# Reading the interface of a minibinder against cyclic pyranopterin monophosphate synthase

The binder covers a mostly helical surface of cyclic pyranopterin monophosphate synthase, where nonpolar side chains lie among polar and charged ones beside a strand. It is a 74-residue minibinder that faces this surface with helices 1 and 3.

Target sequence: MLTHIDTNGNAQMVDITEKNITQRLALATGLINMKYETLSLIQSQGHKKGDVLTVAKIAGIQAAKNTSNLIPLCHPISITGIEINFIIDMSASSITCTAKVECAGQTGVEMEALAAVSICLLTIYDMCKAVDRGMCISEIKLLEKSGGKAGDWMAR

Starting binder sequence: SNDENNSEFTDEQLIMISDVFDELKKEVSPDASEEEVFELAKKKLRERGLKMTKGQTRMLRKVLKYFYDKLIGR

Here is the predicted structure of the unmutated complex.
């Protein structure tokens, strides 16, 4: 409930319990393991559903934008920046996804970054499941956040 | 860069593509063909100021096919 009280000549008082609008950043990561042959297909761009990683990036961006529809207590936010990168490791037969999400707002974007990574990896699974149903998504976690009253945080 | 075979999009361009796909979800008839949706996507991106290379245009078609299959029908 927002209340506006002016007792002495029209000075406006804003509810000071609201959080300040600040620059907010979160970085998340996750991993998908697969057969070597599946990873080779992704890297060669031979997969018939188009470039798997480009499709996954767009899906991750959409997930970050729609996190409030997925996580009940998350408020809608306007994302001002998002960067999604993939690191392919042929020796471990894996792809690492990182998502960095930025906004100017009153709440952090940790869930948006985590949702972006999660949906990127699920999209890779969805596109490749016909040739590799055994892919394993793991290690979805927050790496870093900054901004806001609680300050900065980094994973050990 | 200026290479017409470049098929990569910047992060800002990917966000723009995501926004266009949100609009397409709302506007496209279930009866629309893949080609109609692709031409509309190109038009909406051009209206937002994105001038695509030939490589980027081919990539957009590949990406859109995936989302078209999920958007219109199965």
């Amino acid at each position: 409930m927002l209340t506006h009280i002016d007792t002495n000549g029209n000075a406006q008082m804003v509810d000071i319990t609201e959080k300040n609008i600040t620059q907010r950043l979160a970085l998340a990561t996750g991993l998908i393991n697969m057969k070597y042959e599946t990873l080779s297909l992704i890297q060669s761009q031979g997969h018939k559903k188009g470039d798997v990683l480009t499709v996954a990036k767009i899906a991750g961006i959409q997930a970050a934008k729609n996190t409030s529809n997925l996580i009940p207590l998350c408020h809608p936010i306007s994302i001002t920046g998002i960067e999604i990168n993939f690191i392919i490791d042929m020796s471990a037969s894996s792809i690492t996804c990182t998502a960095k999400v930025e906004c100017a707002g009153q709440t952090g974007v940790e869930m948006e970054a985590l949702a972006a990574v999660s949906i990127c990896l699920l999209t890779i699974y969805d596109m490749c499941k016909a040739v590799d149903r055994g892919m394993c998504i793991s290690e979805i976690k927050l790496l870093e956040k900054s901004g806001g009253k609680a300050g900065d945080w980094m994973a050990r | 860069s200026n290479d017409e075979n470049n098929s990569e999009f910047t992060d800002e361009q990917l966000i723009m593509i995501s926004d266009v796909f949100d609009e397409l979800k709302k506007e496209v008839s279930p009866d629309a063909s893949e080609e109609e949706v692709f031409e509309l996507a190109k038009k909406k991106l051009r209206e937002r100021g994105l001038k695509m290379t030939k490589g980027q245009t081919r990539m957009l078609r590949k990406v859109l096919k995936y989302f078209y299959d999920k958007l219109i029908g199965r």

All structures and outcomes here are computed rather than measured, so real binding may differ. Each variant is made from and compared with the baseline, the best design so far.

## The facing helices

Binder Ser18, in helix 1, rests against target Ile61 and hydrogen-bonds to Gln62 and Lys65, while binder Asp19 forms a salt bridge with that lysine. Should S18K+D19R bind worse than the starting design?

Yes, it is predicted to bind far worse, with no reliable placement on the target. Two long, positive side chains probably crowd this spot and repel target Lys65.

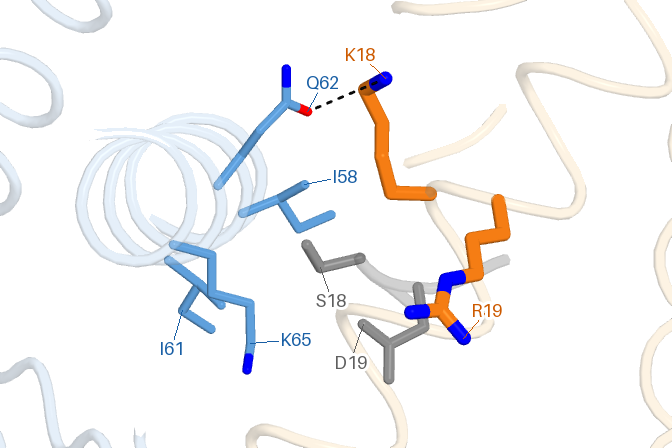
S18K+D19R near target Ile61, Gln62 and Lys65, with old side chains gray, new ones orange and target residues blue. The close-ups each come from a single predicted structure, whose polar contacts are dashed; the text follows the consensus of the predictions, so the two can differ.

What does F21S do to target engagement, given that binder Phe21 in helix 1 lies against target Ile58?

Predicted engagement weakens. The serine hydrogen-bonds to target Gln62, but binder Val63 loses contact with target Thr54. A small polar group apparently cannot replace the packing that the ring supplies.

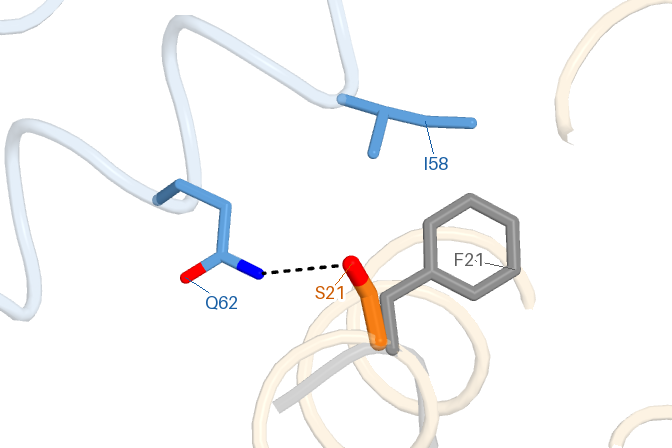
F21S beside target Ile58 and Gln62.

Binder Asp19 and Asp22 both pair with target Lys65, and Asp22 also hydrogen-bonds to target Gln62. In helix 3, binder Tyr66 touches target Val55, Thr123 and Met127 and hydrogen-bonds to Asp126. Is D19E+D22Q+Y66D tolerated without loss of affinity?

No, predicted affinity falls sharply, and the binding position becomes uncertain. An aspartate among nonpolar groups and near target Asp126 is a plausible cause, though the three edits cannot be separated.

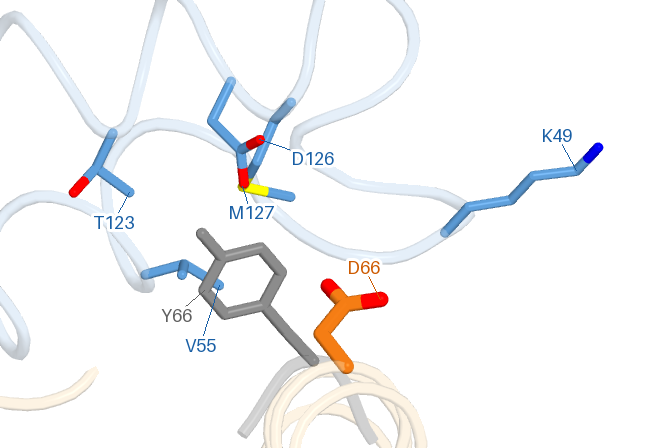
Y66D near target Val55, Thr123, Asp126 and Met127.

Binder Phe67, in helix 3, covers target Val55, Ile58 and Ala59. Can S18K+Y66Q+F67M, which also replaces the serine on target Ile61 and the tyrosine on target Met127, out-bind the baseline?

No, it is predicted to fall far short, and no dependable complex emerges. Losing two aromatic rings may strip the nonpolar patch of its cover, and the lysine may fit poorly.

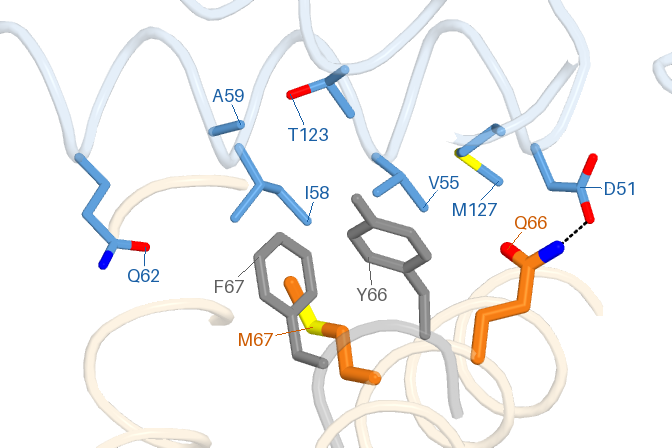
Y66Q+F67M near target Val55, Ile58, Ala59 and Met127.

## Helix 1 and the scaffold behind it

Binder Lys43, in helix 2, makes no lasting contact with the target. Should K43A bind worse than the baseline?

No, it should bind about the same. Alanine also stays clear of the target, which probably explains the tie. The edit is not kept.

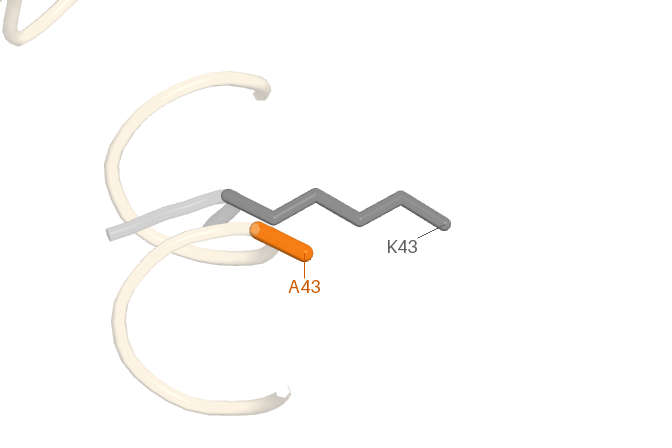
K43A, with no target residue close enough to draw.

Binder Asp11, in helix 1, sits against the like-charged target Glu83. Binder Asp22 engages target Gln62 and Lys65, and binder Lys25 grazes that glutamine. How does D11R+D22Y+K25N affect engagement?

Engagement is expected to be much weaker, and the binder has no trustworthy position. Arginine looks complementary to target Glu83, but its length, or the tyrosine's bulk, may outweigh that attraction.

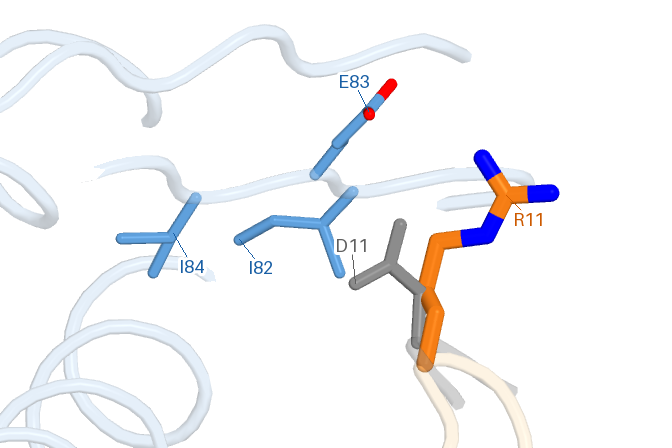
D11R beside target Ile82, Glu83 and Ile84.

Binder Ala32 lies in a loop with no regular target partner. Is A32T tolerated?

Yes, predicted affinity is essentially unchanged. Threonine finds no partner either, and the loop presumably has room for its branch. The starting design remains the baseline.

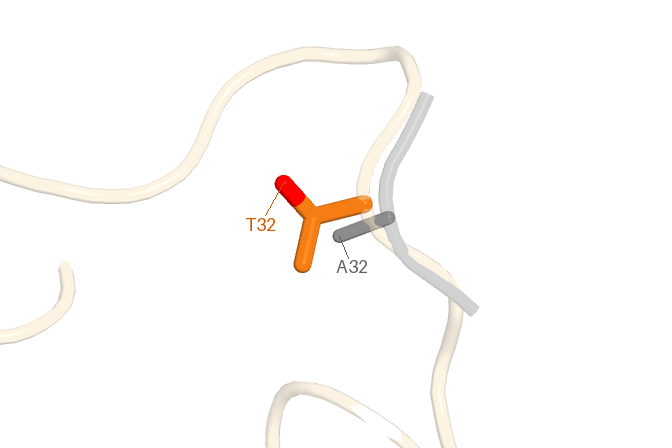
A32T, with no target residue within drawing range.

In helix 1, binder Ile15 nestles against target Ile61 and Ile82, binder Ile17 skims target Ile58, and binder Asp22 pairs with target Lys65. Can I15L+I17N+D22N out-bind the baseline?

No, modelled binding is far poorer, without a credible docking arrangement. Reshaping one nonpolar side chain, making another polar and removing a charge could each contribute.

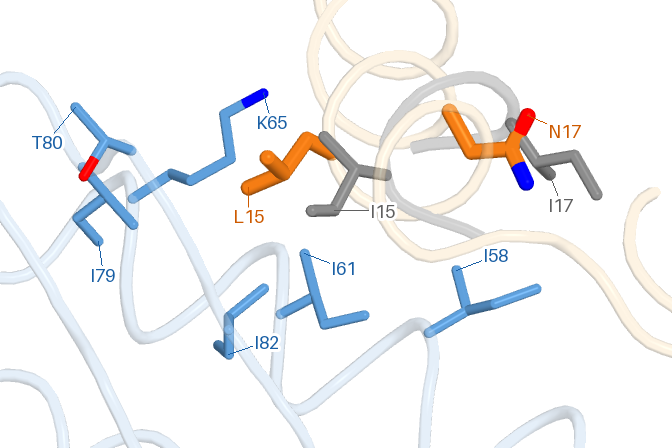
I15L+I17N near target Ile58, Ile61 and Ile82.

Should F21A, which removes the binder's ring from target Ile58 without adding a polar group, bind worse than the baseline?

Yes, it is predicted to bind worse. Alanine only brushes target Gln62, helix 3 contacts shift, and binder Val63 again leaves target Thr54. Since serine and alanine both cost binding in these predictions, the ring's bulk may help seat the two helices.

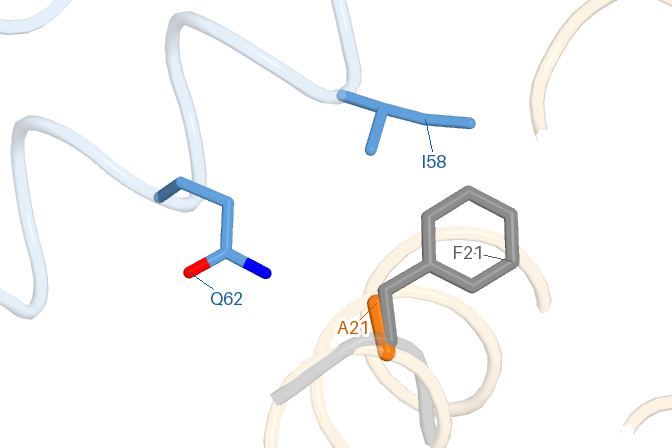
F21A beside target Ile58 and Gln62.

## From the target's strand to its Gln62

Binder Asp11 lies next to the negative target Glu83, while binder Asp22 bonds to target Gln62 and Lys65. What follows for engagement when D11N+D22M removes both acids?

Predicted engagement is stronger, and this variant becomes the baseline. Binder Asn11 still touches target Glu83 and now hydrogen-bonds to the backbone of Ile82, while binder Met22 lies against target Gln62. Relief of repulsion and the new contacts probably outweigh the lost salt bridge, although neither edit can take sole credit. Binder Ser18 also loses its bond to target Lys65, and binder Phe21 eases away from target Ile58.

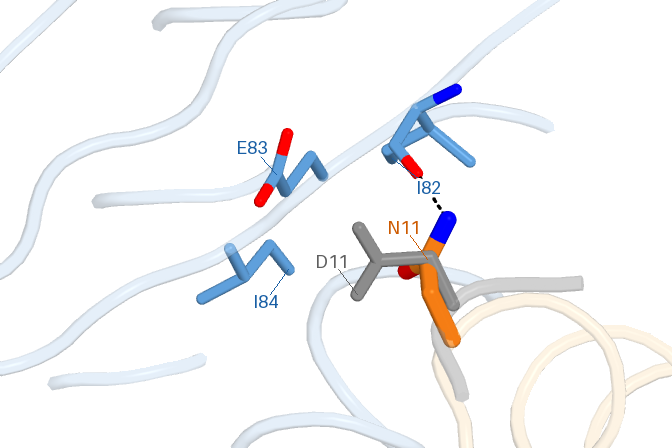
D11N beside target Ile82, Glu83 and Ile84.

Binder Asn11 now bonds to the target's strand, binder Phe21 grazes target Ile58 and Gln62, and binder Lys70 in helix 3 pairs with target Asp126 near Lys129. Is N11R+F21H+K70R tolerated without loss of affinity?

No, a large loss is predicted. Binder Arg11 touches target Ile82 and Glu83 but lacks the backbone bond. Binder His21 hydrogen-bonds to target Gln62, and binder Arg70 keeps the salt bridge while lying near both target Lys49 and Lys129. Binder Phe67 also leaves target Ala59. The missing bond, the more polar ring and the added repulsion may all matter.

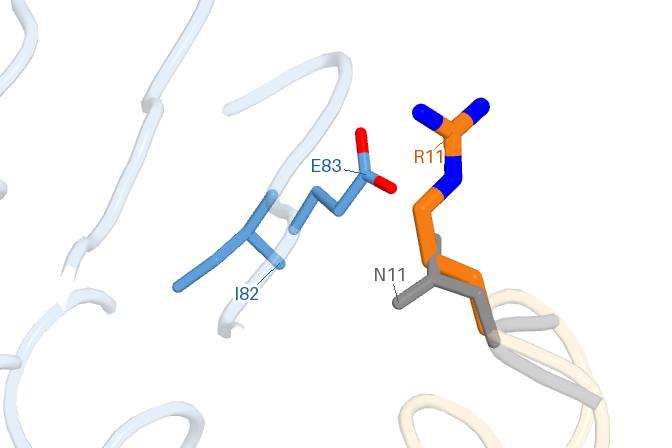
N11R beside target Ile82 and Glu83.

Binder Ser18 still rests on target Ile61 but no longer bonds to Lys65. Can S18A out-bind the baseline?

Yes, it is predicted to, and the edit is carried forward. Alanine keeps the contact with target Ile61, and a backbone hydrogen bond links it to target Gln62. A methyl group probably suits this close, nonpolar contact better than a hydroxyl that gives up water without gaining a target partner.

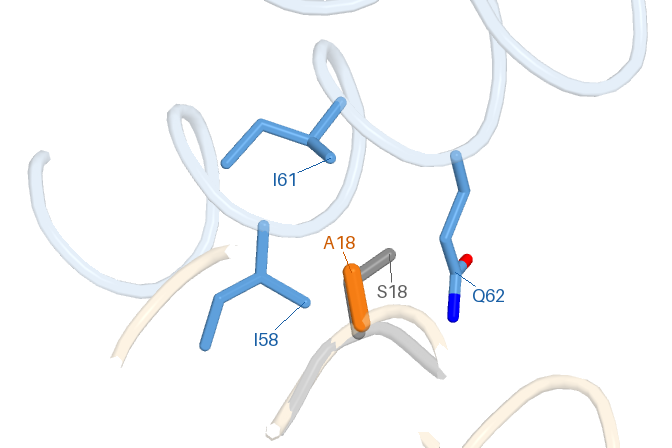
S18A near target Ile58, Ile61 and Gln62.

## The periphery and helix 3

Binder Arg48, in helix 2, has no consistent target contact. Should R48K bind worse than the baseline?

No, computed binding is about the same. Lysine keeps the charge and also stays off the target, so there is probably little for the interface to sense. The baseline keeps its arginine.

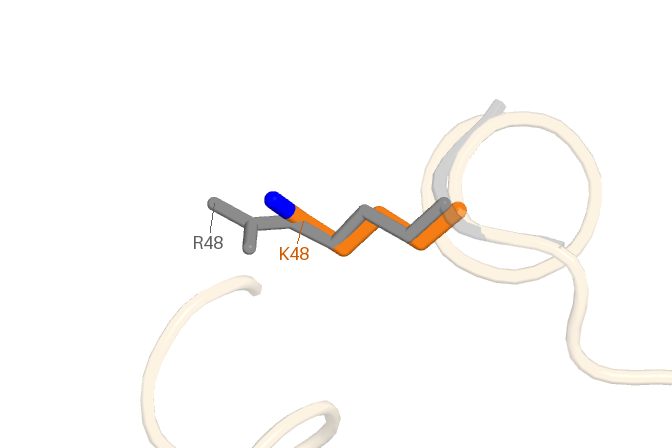
R48K, with no target residue near enough to show.

Binder Glu4 in the opening loop, Lys43 in helix 2 and Leu71 in helix 3 all lack stable target contacts. What does E4P+K43A+L71I do to engagement?

Engagement is predicted to strengthen, and all three edits join the baseline. None of the new residues settles on the target. Binder Lys62 even loses target Gly50, and binder Tyr66 loses target Thr123 and Asp126, so the contacts do not explain the gain. An effect on the binder's own conformation is possible, though K43A alone is neutral in the starting design.

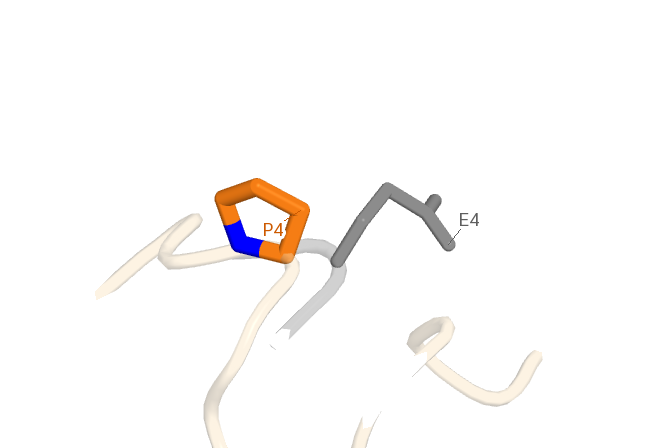
E4P, with no target residue close enough to appear.

Binder Met59, in helix 3, leans on target Asp51. Is M59V tolerated without loss of affinity?

Yes, expected affinity stays about level. The shorter valine makes no lasting target contact, which suggests that the methionine's contact contributes little. The edit is not adopted.

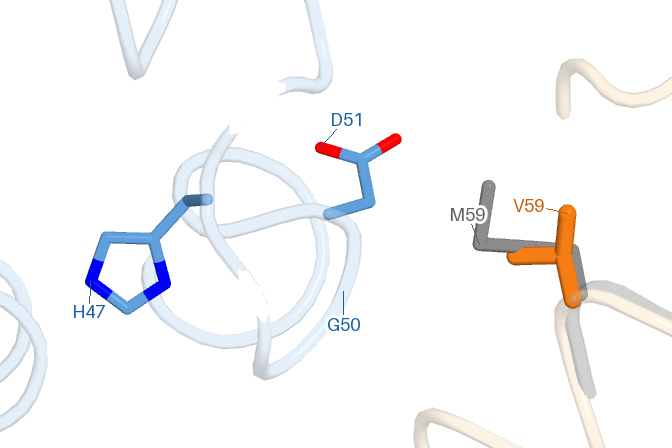
M59V near target His47, Gly50 and Asp51.

Can M59Y+F67M out-bind the baseline, in which binder Met59 touches target Asp51 and binder Phe67 covers target Val55, Ile58 and Ala59?

No, it falls far short in the prediction. Binder Tyr59 touches target Asp51 and hydrogen-bonds to Thr54, and the binder's opening loop gains contacts. However, binder Met67 misses target Ala59, while binder Leu14 and Val63 lose target Lys57 and Thr54, respectively. Gains at the rim apparently cannot offset poorer central packing, whichever edit causes it.

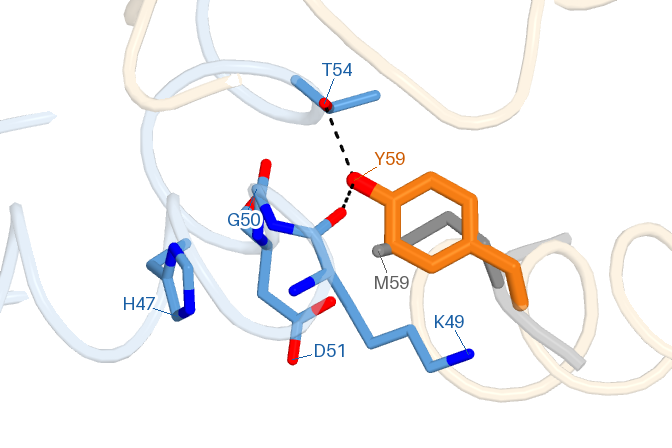
M59Y near target Gly50, Asp51 and Thr54.

## The contact over target Ile61

Binder Ala18 sits on target Ile61, with a backbone hydrogen bond to Gln62. Should A18M bind worse than the baseline?

Yes, it is predicted to be far worse, with no convincing bound arrangement. Methionine is also nonpolar, so the likely problem is its size where the helices approach closely.

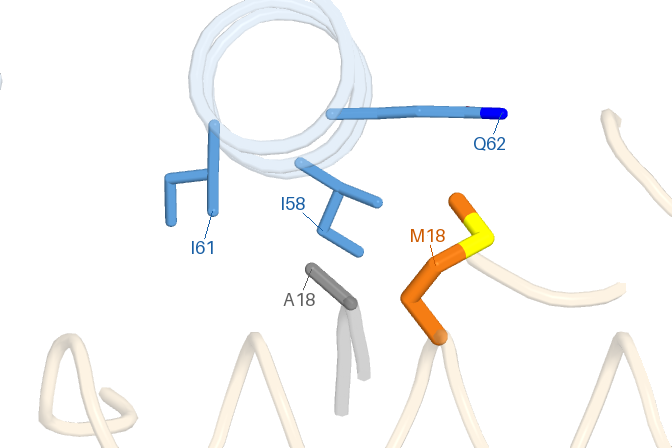
A18M near target Ile58, Ile61 and Gln62.

How does engagement respond to A18N, which replaces the same binder alanine beside target Ile61 and Gln62?

Predicted engagement weakens, so alanine stays. Asparagine touches both target residues and hydrogen-bonds to Gln62, but binder Ile17 loses target Ile58 and binder Phe67 loses target Ala59. The larger side chain probably props the surfaces apart.

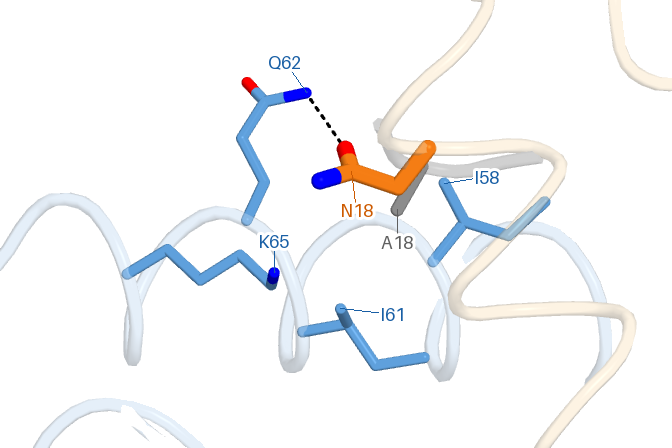
A18N near target Ile58, Ile61, Gln62 and Lys65.

## The whole interface

The best design carries E4P+D11N+S18A+D22M+K43A+L71I. It is predicted to bind far better than the start, and its interface is modelled with confidence.

Final binder sequence: SNDPNNSEFTNEQLIMIADVFMELKKEVSPDASEEEVFELAKAKLRERGLKMTKGQTRMLRKVLKYFYDKIIGR

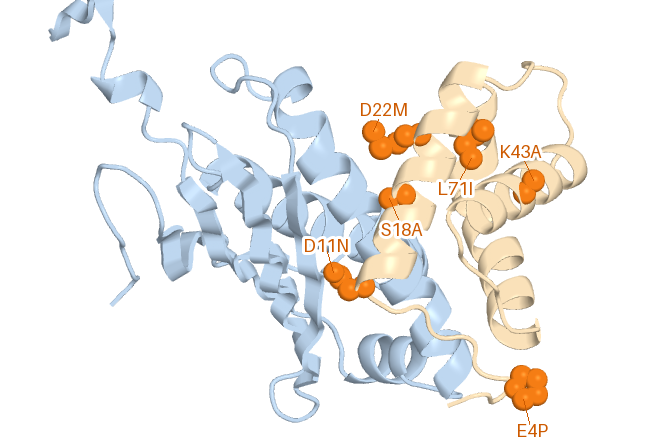
The final complex, with the target pale blue, the binder pale orange and side chains that differ from the start as orange spheres.

The predictions favor a nonpolar face spread over two helices. Binder Leu14, Ile15 and Ile17 together cover target Ile58, Ile61 and Ile82, while binder Val63, Tyr66 and Phe67 gather around target Val55, the rings reaching Met127 and Ala59. Single edits support a tiny side chain at binder position 18, where alanine does best, and a bulky phenylalanine at 21, despite its light final contact. Support for the rings at 66 and 67 comes only from combined edits.

Around that face, the predictions favor neutral binder Asn11 against the target's strand together with binder Met22 on target Gln62, while binder Asp19 retains its salt bridge to target Lys65. Binder positions 32, 43, 48 and 59 accept the single edits tried. The predictions argue against enlarging position 18 or shrinking position 21 and, less certainly, against arginine at 11 or 19 and removal of the helix 3 rings. A new hydrogen bond appears to be a poor trade when it loosens the nonpolar packing.